# Minibinder design against a Patescibacteria Nudix hydrolase

The target is a Nudix hydrolase domain-containing protein from the Patescibacteria group.

Target sequence: MKTGRKTEIAAVVLIVTPLGIPLVRDPAKPSPIFWKLPGGHGEAGEDARMCAVREAKEETGLDLSDSELKEVDVMAKDSHTLTIFQAKLSSLEGLRKQGNEGEEVRVFSPHEVLFLKDFMPNHYSAVLHILMELTKAT

Starting binder: NKVDKEAVLALILKALSVLVKTGASDKEKKKVFDIILDLIMAAKEDDVEGVMEATQKLLSPLKKLLKRQ

This is the structural model for those sequences.
């Protein structure tokens, strides 16, 4: 494991706002093109939180640098470890319609995400956690 | 021949509420989440049999959680 298998990091973040959850899709990827949480692979020297903050800014324009990021799941993948965060913002101020690399950005309610035809399958745990938290308010 | 997605959503929310109310462990949550994912995938494909099967699978773990209350 010293040089043959190095687990790279990746991070995504479910950004909860009163207006919904921003998702992204990258039309440059091979089909099928999935709607997914903002995120990506970490750069040299990043931990998962730093990766999530950078990717959210690059892909959506939203600034999470002062936000509390709650870790809601960690998944071991073949080439990397994926950390799934939740963050809350009070608004979508700064939201772009397109990310730095042409990613499409769209906002969905948590309920809409459940039945999106092409939502990234391994990101569902974050949506279920948010829905579970919403049931606590009753 | 079409799945009633609003009914499936209501079932999902009820299942999640049970996890909260009963203080389900992370292991118990993951078990229920796996079944909910099967339910979601079946519903998206209008797979009525798959929805029924996942709904049935969901009953036992939820019943066990409620019974230990």
């Amino acid at each position: 494991m010293k040089t043959g298998r190095k687990t790279e990091i990746a991070a995504v973040v479910l950004i909860v706002t009163p207006l919904g959850i921003p998702l992204v899709r990258d039309p440059a990827k091979p089909s099928p093109i999935f709607w997914k949480l903002p995120g990506g692979h970490g750069e040299a020297g990043e931990d998962a939180r730093m990766c999530a903050v950078r990717e959210a800014k690059e892909e959506t324009g939203l600034d999470l640098s002062d936000s509390e990021l709650k870790e809601v799941d960690v998944m071991a993948k073949d080439s990397h470890t994926l950390t799934i965060f939740q963050a809350k913002l009070s608004s979508l101020e700064g939201l772009r319609k397109q990310g730095n690399e042409g990613e499409e950005v769209r906002v969905f309610s948590p309920h809409e995400v459940l039945f999106l035809k092409d939502f990234m399958p391994n990101h569902y745990s974050a949506v279920l956690h948010i829905l579970m938290e919403l049931t606590k308010a009753t | 021949n079409k799945v009633d997605k609003e009914a499936v959503l209501a079932l999902i929310l009820k299942a999640l509420s049970v996890l909260v109310k009963t203080g389900a462990s992370d292991k118990e949550k993951k078990k229920v989440f796996d079944i909910i994912l099967d339910l979601i995938m079946a519903a998206k494909e209008d797979d009525v049999e798959g929805v029924m099967e996942a709904t049935q699978k969901l009953l036992s773990p939820l019943k066990k959680l409620l019974k230990r209350q």

All structures and binding outcomes here are predicted by computation, not measured.

## Design 1

What does Lys5→Arg + Lys63→Asn do to the starting binder? Lys5, in helix 1, packs against target Phe115; Lys63, in helix 3, has no steady target contact.

Result: A large predicted loss. No reliable binding pose emerges, and the original contacts do not explain why.

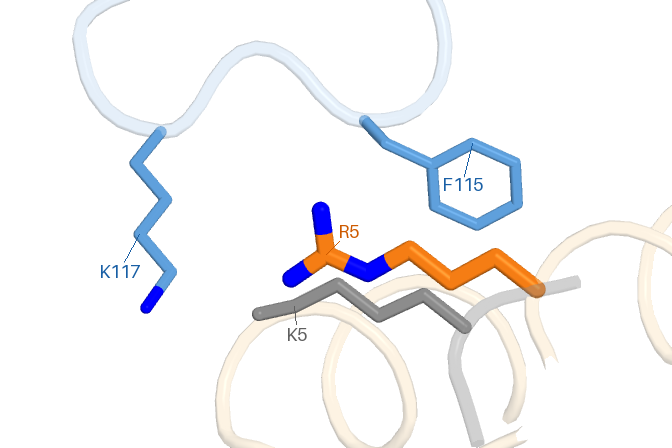
Lys5→Arg near target Phe115 and Lys117, with the old side chain gray, the new one orange and target residues blue. In every panel, a dashed line is a polar contact in that particular model; the description keeps to bonds found in a majority of the models.

## Design 2

How does Ser17→Ala fare, where the helix 1 serine only grazes target Thr135?

Result: The mutation is predicted to be strongly deleterious. Alanine grazes Thr135 too, so the contacts leave this unexplained.

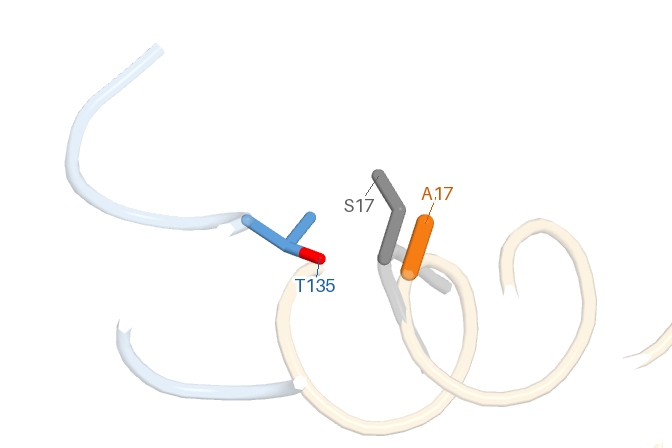
Ser17→Ala beside target Thr135.

## Design 3

What follows from Leu13→Gln + Leu37→Gly? Leu13 rests on target His111, and Leu37, in helix 2, on target Tyr124.

Result: The predicted loss is large, with no dependable pose. Both mutations remove nonpolar surface, and glycine may also weaken the helix.

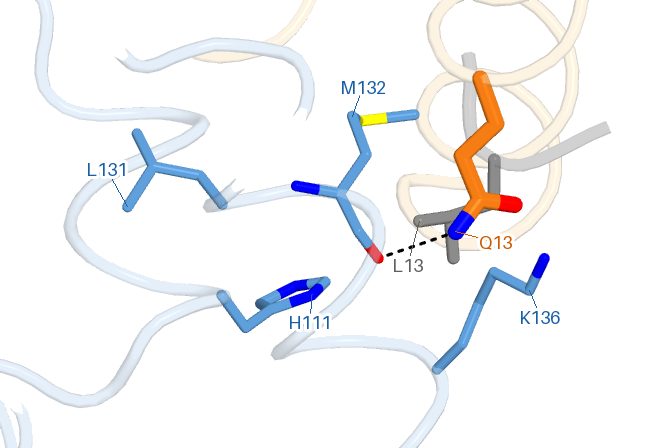
Leu13→Gln with target His111, Leu131, Met132 and Lys136.

## Design 4

Both Leu9 and Leu13 in helix 1 lean on target His111. What about Leu9→Gln + Leu13→Ala?

Result: The pair is predicted to be highly deleterious. The binder shifts: Gln9 meets target Phe115, Ala13 has no steady partner, Lys5 leaves Phe115, and Leu16 and Leu19 leave target Met132. The two leucines together probably help seat helix 1.

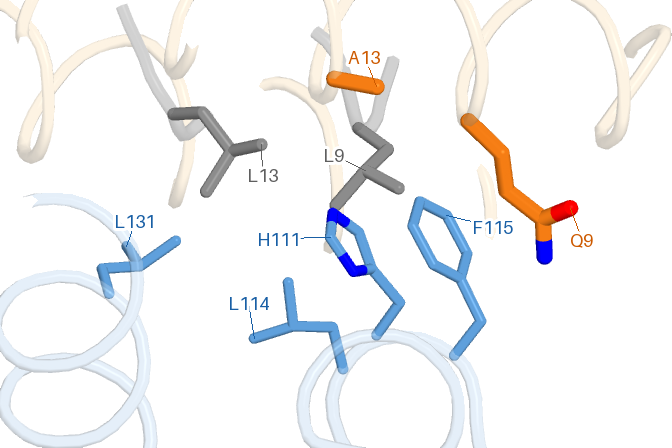
Leu9→Gln + Leu13→Ala near target His111, Leu114, Phe115 and Leu131.

## Design 5

What happens with Ser17→Asn + Ile40→Leu? Ser17 brushes target Thr135, while Ile40, in helix 2, packs against target Leu114 and Tyr124.

Result: A large predicted loss, without a credible pose. Leucine branches differently from isoleucine and may fit poorly, but Asn17 could equally be responsible.

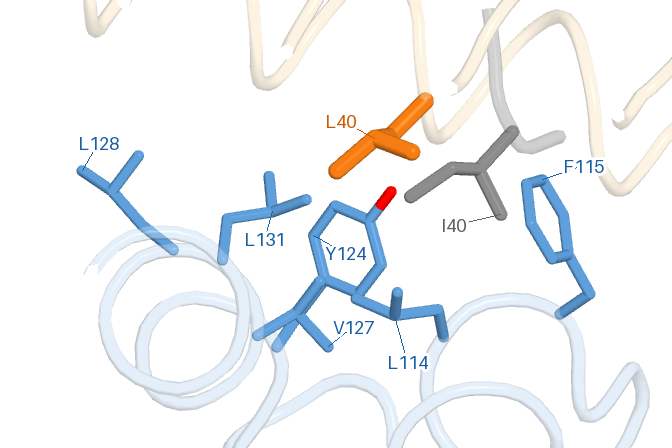
Ile40→Leu among target Leu114, Phe115, Tyr124 and Leu128.

## Design 6

Neither Leu11 in helix 1 nor Leu62 in helix 3 touches the target steadily. What does Leu11→Glu + Leu62→Ala change?

Result: The pair is predicted to be neutral and is not kept. Both new residues stay off the interface, which likely explains the tolerance.

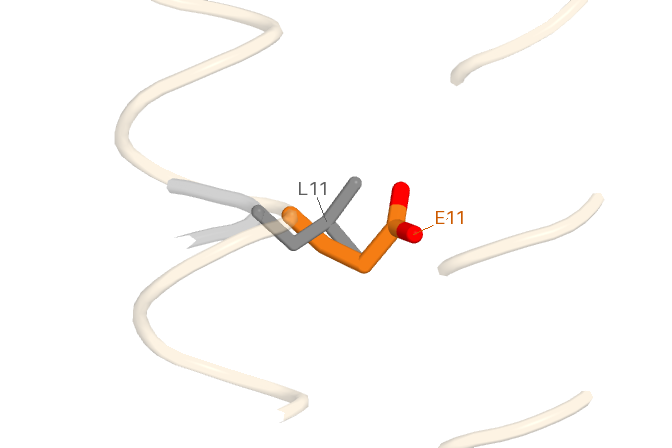
Leu11→Glu, with no target residue close enough to draw.

## Design 7

What comes of Ala43→Ser, at a helix 2 position just within reach of target Phe115?

Result: The predicted loss is large, and no reliable pose is found. A hydroxyl may be unwelcome beside the aromatic ring, and serine favors helices less than alanine does.

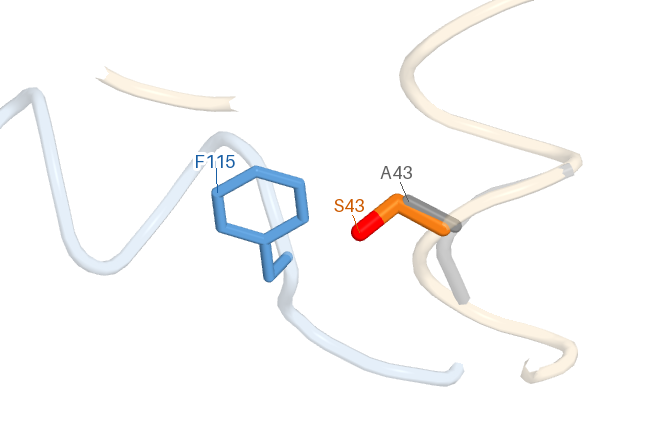
Ala43→Ser near target Phe115, with the variant laid onto the earlier design's pose.

## Design 8

Lys44, in helix 2, lies against target Phe115 and Lys117 and hydrogen-bonds to target Tyr124 and the Leu116 backbone. How does Lys44→Ser do?

Result: It is predicted to be strongly deleterious, leaving the pose uncertain. Serine is probably too short to reproduce either the packing or the hydrogen bonds.

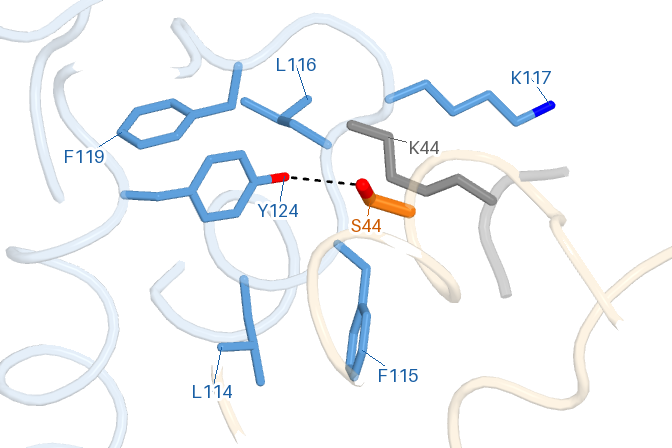
Lys44→Ser with target Phe115, Leu116, Lys117 and Tyr124.

## Design 9

What is the effect of Phe33→His + Glu45→Lys in helix 2? Phe33 spans target Leu128, His129 and Met132; Glu45 has no steady target partner.

Result: A predicted loss. His33 retains only Leu128, and Lys45 stays clear of the target. The smaller, more polar ring plausibly covers this patch less well, though the charge reversal may contribute.

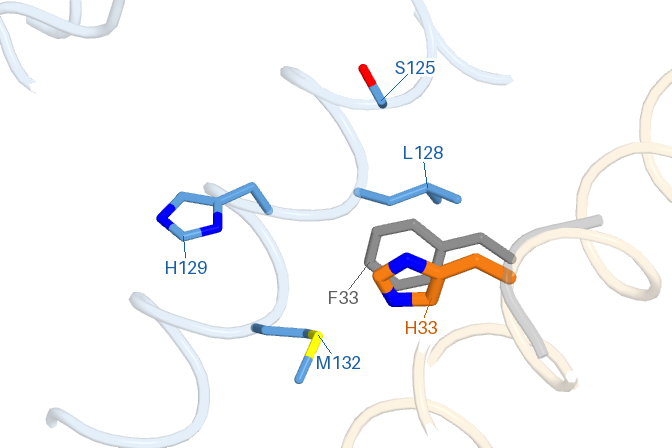
Phe33→His facing target Leu128, His129 and Met132.

## Design 10

How does Leu37→Pro + Lys44→Arg compare? Leu37 contacts target Tyr124, while Lys44 engages both that tyrosine and target Phe115, Leu116 and Lys117.

Result: The pair brings a large predicted loss and no trustworthy pose. Proline interrupts helical hydrogen bonding, making it a natural suspect, but arginine's share is unknown.

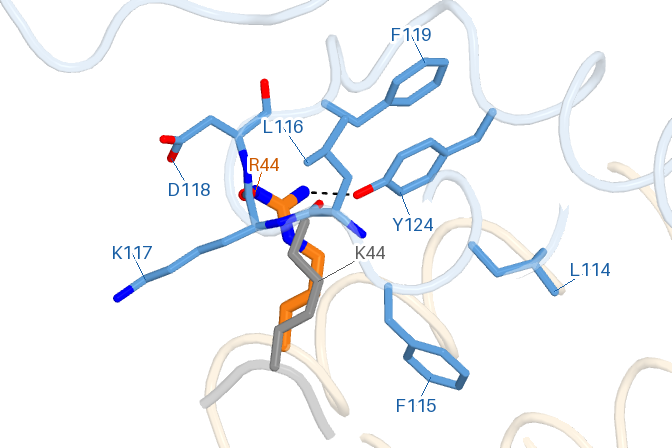
Lys44→Arg near target Phe115, Leu116, Lys117 and Tyr124.

## Design 11

What does Leu13→Tyr + Leu16→Ile do in helix 1? Leu13 touches target His111, and Leu16 sits against target Leu131 and Met132.

Result: It is predicted to be highly deleterious, with no convincing pose. A bulky ring and a branch next to the backbone may each disturb the fit.

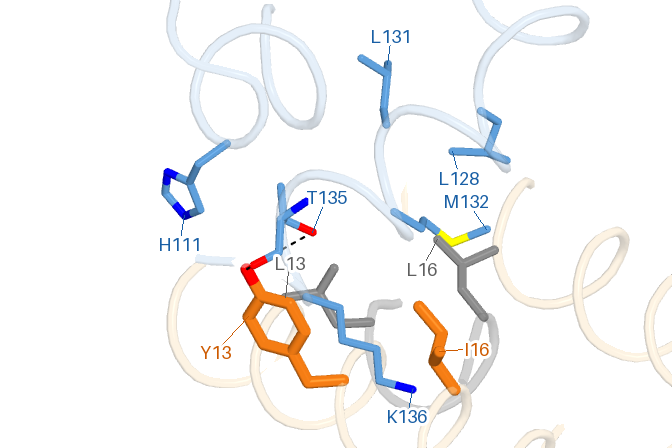
Leu13→Tyr + Leu16→Ile near target His111, Leu131 and Met132.

## Design 12

Leu9 meets target His111, and Ile36, in helix 2, meets target Leu128. What follows from Leu9→Val + Ile36→Leu?

Result: A large predicted loss. Both contacts persist and Val9 also reaches target Phe115, so the contacts alone do not account for it.

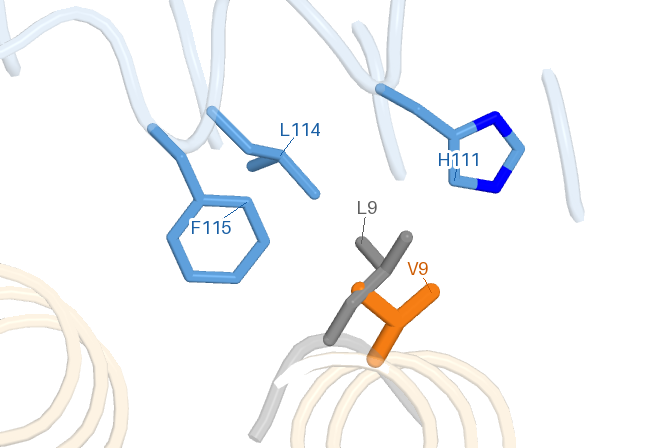
Leu9→Val beside target His111, Leu114 and Phe115.

## Design 13

What happens with Lys5→Arg + Lys29→Gln? Lys5 rests on target Phe115, and Lys29, in helix 2, on target Met132.

Result: The pair is predicted to be beneficial and replaces the starting binder as the running best. Both contacts remain, and Gln29 adds a hydrogen bond to target His129. That bond from the neutral amide may explain the gain, although neither mutation is tested alone. Arg5, also present in Design 1, is evidently tolerated here.

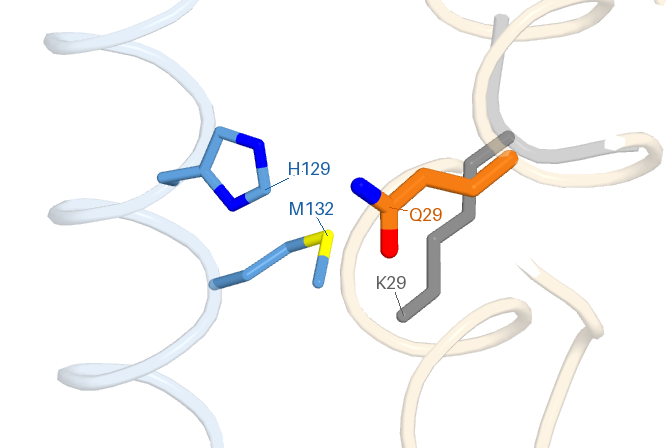
Lys29→Gln beside target His129 and Met132.

## Design 14

How does Ser17→Thr fare on the running best, where serine lightly touches target Thr135?

Result: It is predicted to be neutral and is not carried forward. Threonine's extra methyl group makes fuller contact with Thr135, apparently to little effect.

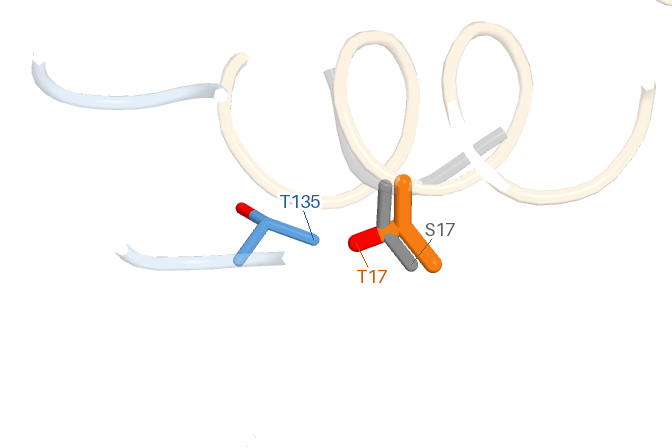
Ser17→Thr next to target Thr135.

## Design 15

Leu9 packs against target His111. What does Leu9→Tyr do?

Result: A predicted gain, making this the running best. Tyr9 reaches target His111, Leu114, Phe115 and Leu131. Binder Glu6 now hydrogen-bonds to His111, and Ser17 settles against target Thr135. The broad ring probably fills a largely nonpolar patch that leucine only partly covers.

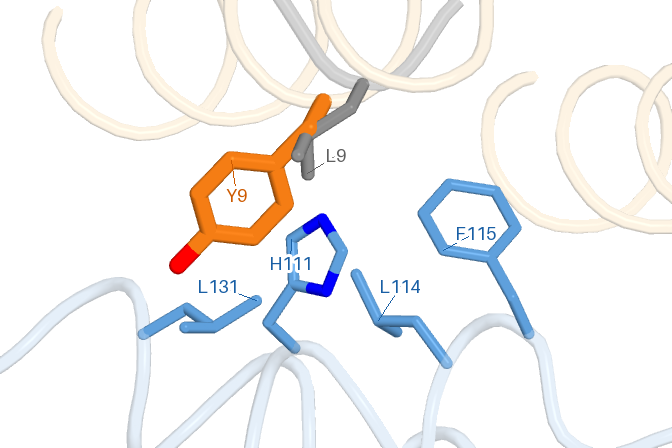
Leu9→Tyr among target His111, Leu114, Phe115 and Leu131.

## Design 16

What comes of Val8→Thr + Ser17→Val in helix 1? Val8 contacts target Phe115, and Ser17 contacts target Thr135.

Result: The pair is predicted to be deleterious, though both contacts survive. Thr8 may put a hydroxyl where a methyl suits the ring better. Alternatively, position 17 may prefer a hydroxyl, consistent with the results for alanine and threonine.

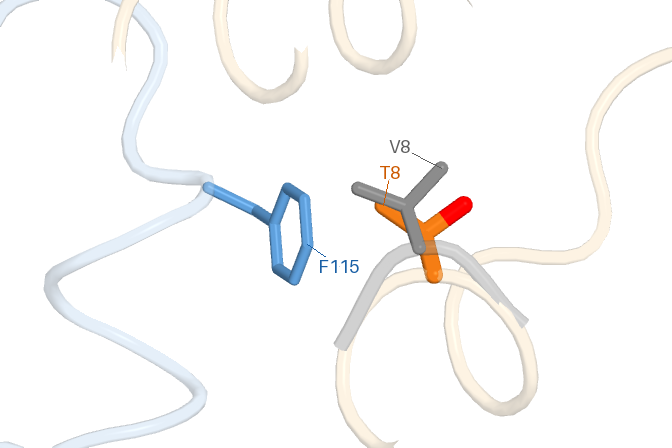
Val8→Thr against target Phe115.

## Design 17

How does Leu16→Ile + Lys44→Arg compare? Leu16 touches target Leu131 and Met132; Lys44 packs on target Phe115 and Lys117 and hydrogen-bonds to Tyr124 and the Leu116 backbone.

Result: A predicted loss. Both positions keep their partners, and Arg44 adds hydrogen bonds to the target backbone at Lys117 and Phe119. Binder Val20, Met41 and Ala43 gain contacts with target Thr135, Pro121 and Phe115, respectively, while Ser17 loses Thr135. The contacts do not explain the outcome: more of them need not mean a better fit.

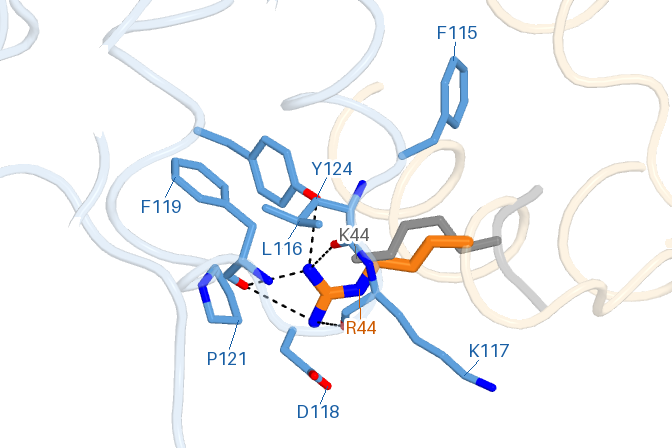
Lys44→Arg with target Phe115, Leu116, Lys117, Phe119 and Tyr124.

## Design 18

Glu6 hydrogen-bonds to target His111, and Tyr9 covers target His111, Leu114, Phe115 and Leu131. What is the effect of Glu6→Ala + Tyr9→Asp?

Result: It is predicted to be deleterious. Ala6 has no steady contact, and Asp9 only hydrogen-bonds to His111. Binder Leu13 picks up His111 and Ala43 picks up Phe115, while Ser17 leaves target Thr135. A small carboxylate probably cannot replace the ring's packing, though losing Glu6 may also matter.

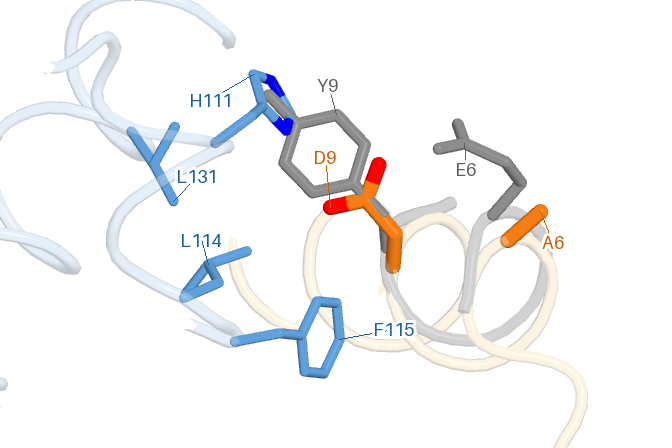
Glu6→Ala + Tyr9→Asp near target His111, Leu114, Phe115 and Leu131.

## Design 19

What does Leu16→Lys + Gln29→Ile do? Leu16 lies on target Leu131 and Met132; Gln29 touches Met132 and hydrogen-bonds to target His129.

Result: A large predicted loss, with no reliable pose. Lysine would bring charge to a nonpolar patch, and isoleucine cannot form glutamine's hydrogen bond; either could be responsible.

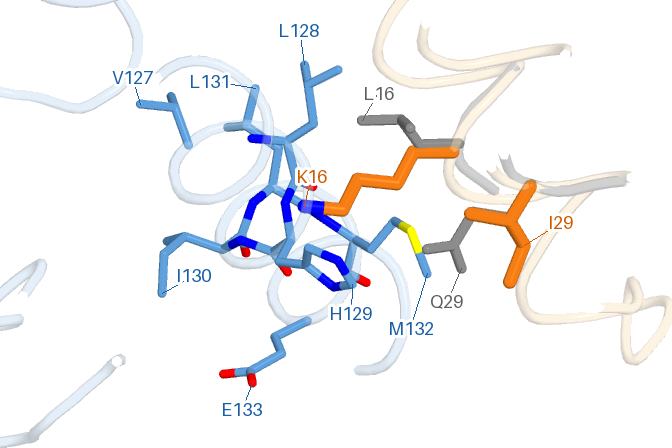
Leu16→Lys + Gln29→Ile near target His129, Leu131 and Met132, with the variant laid onto the earlier design's pose.

## What the target wants from a binder

Design 15 is the best overall, carrying Lys5→Arg + Leu9→Tyr + Lys29→Gln. It shows a large predicted gain over the start and has a confidently modelled interface.

Final binder: NKVDREAVYALILKALSVLVKTGASDKEQKKVFDIILDLIMAAKEDDVEGVMEATQKLLSPLKKLLKRQ

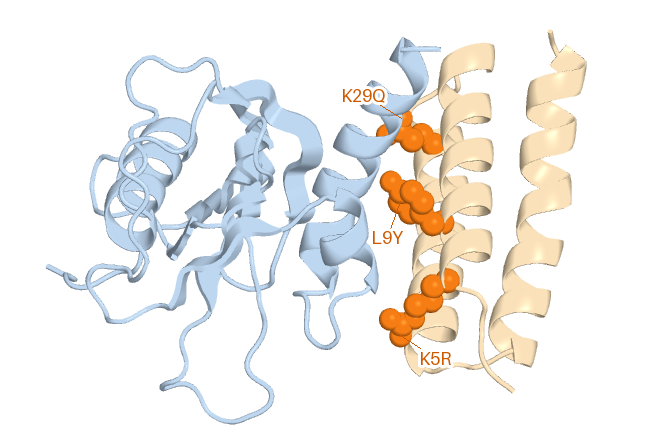
The whole final complex, with the target pale blue, the binder pale orange and side chains that differ from the start as orange spheres.

The predictions favor two binder helices covering a mostly nonpolar, helical target surface. On helix 1, they favor a broad aromatic ring at position 9, against target His111, Leu114, Phe115 and Leu131. Binder Arg5 and Val8 also meet Phe115, while nonpolar Leu13, Leu16 and Val20 cover target Leu131 and Met132. Position 17 accepts serine or threonine.

On helix 2, the favored design sets Phe33 against target Leu128, His129 and Met132, with Ile36, Leu37, Ile40 and Met41 continuing the nonpolar strip across target Leu128, Leu114 and Tyr124. Polar side chains supply specific hydrogen bonds: binder Glu6 to target His111, Gln29 to His129, and the long Lys44 to Tyr124 and the Leu116 backbone.

The predictions argue against alanine at binder position 17 and serine at 43 or 44. Less directly, because these mutations come in pairs, they discourage polar or charged residues in the nonpolar strip, glycine or proline at 37, and even swaps between leucine and isoleucine at 16, 36 and 40.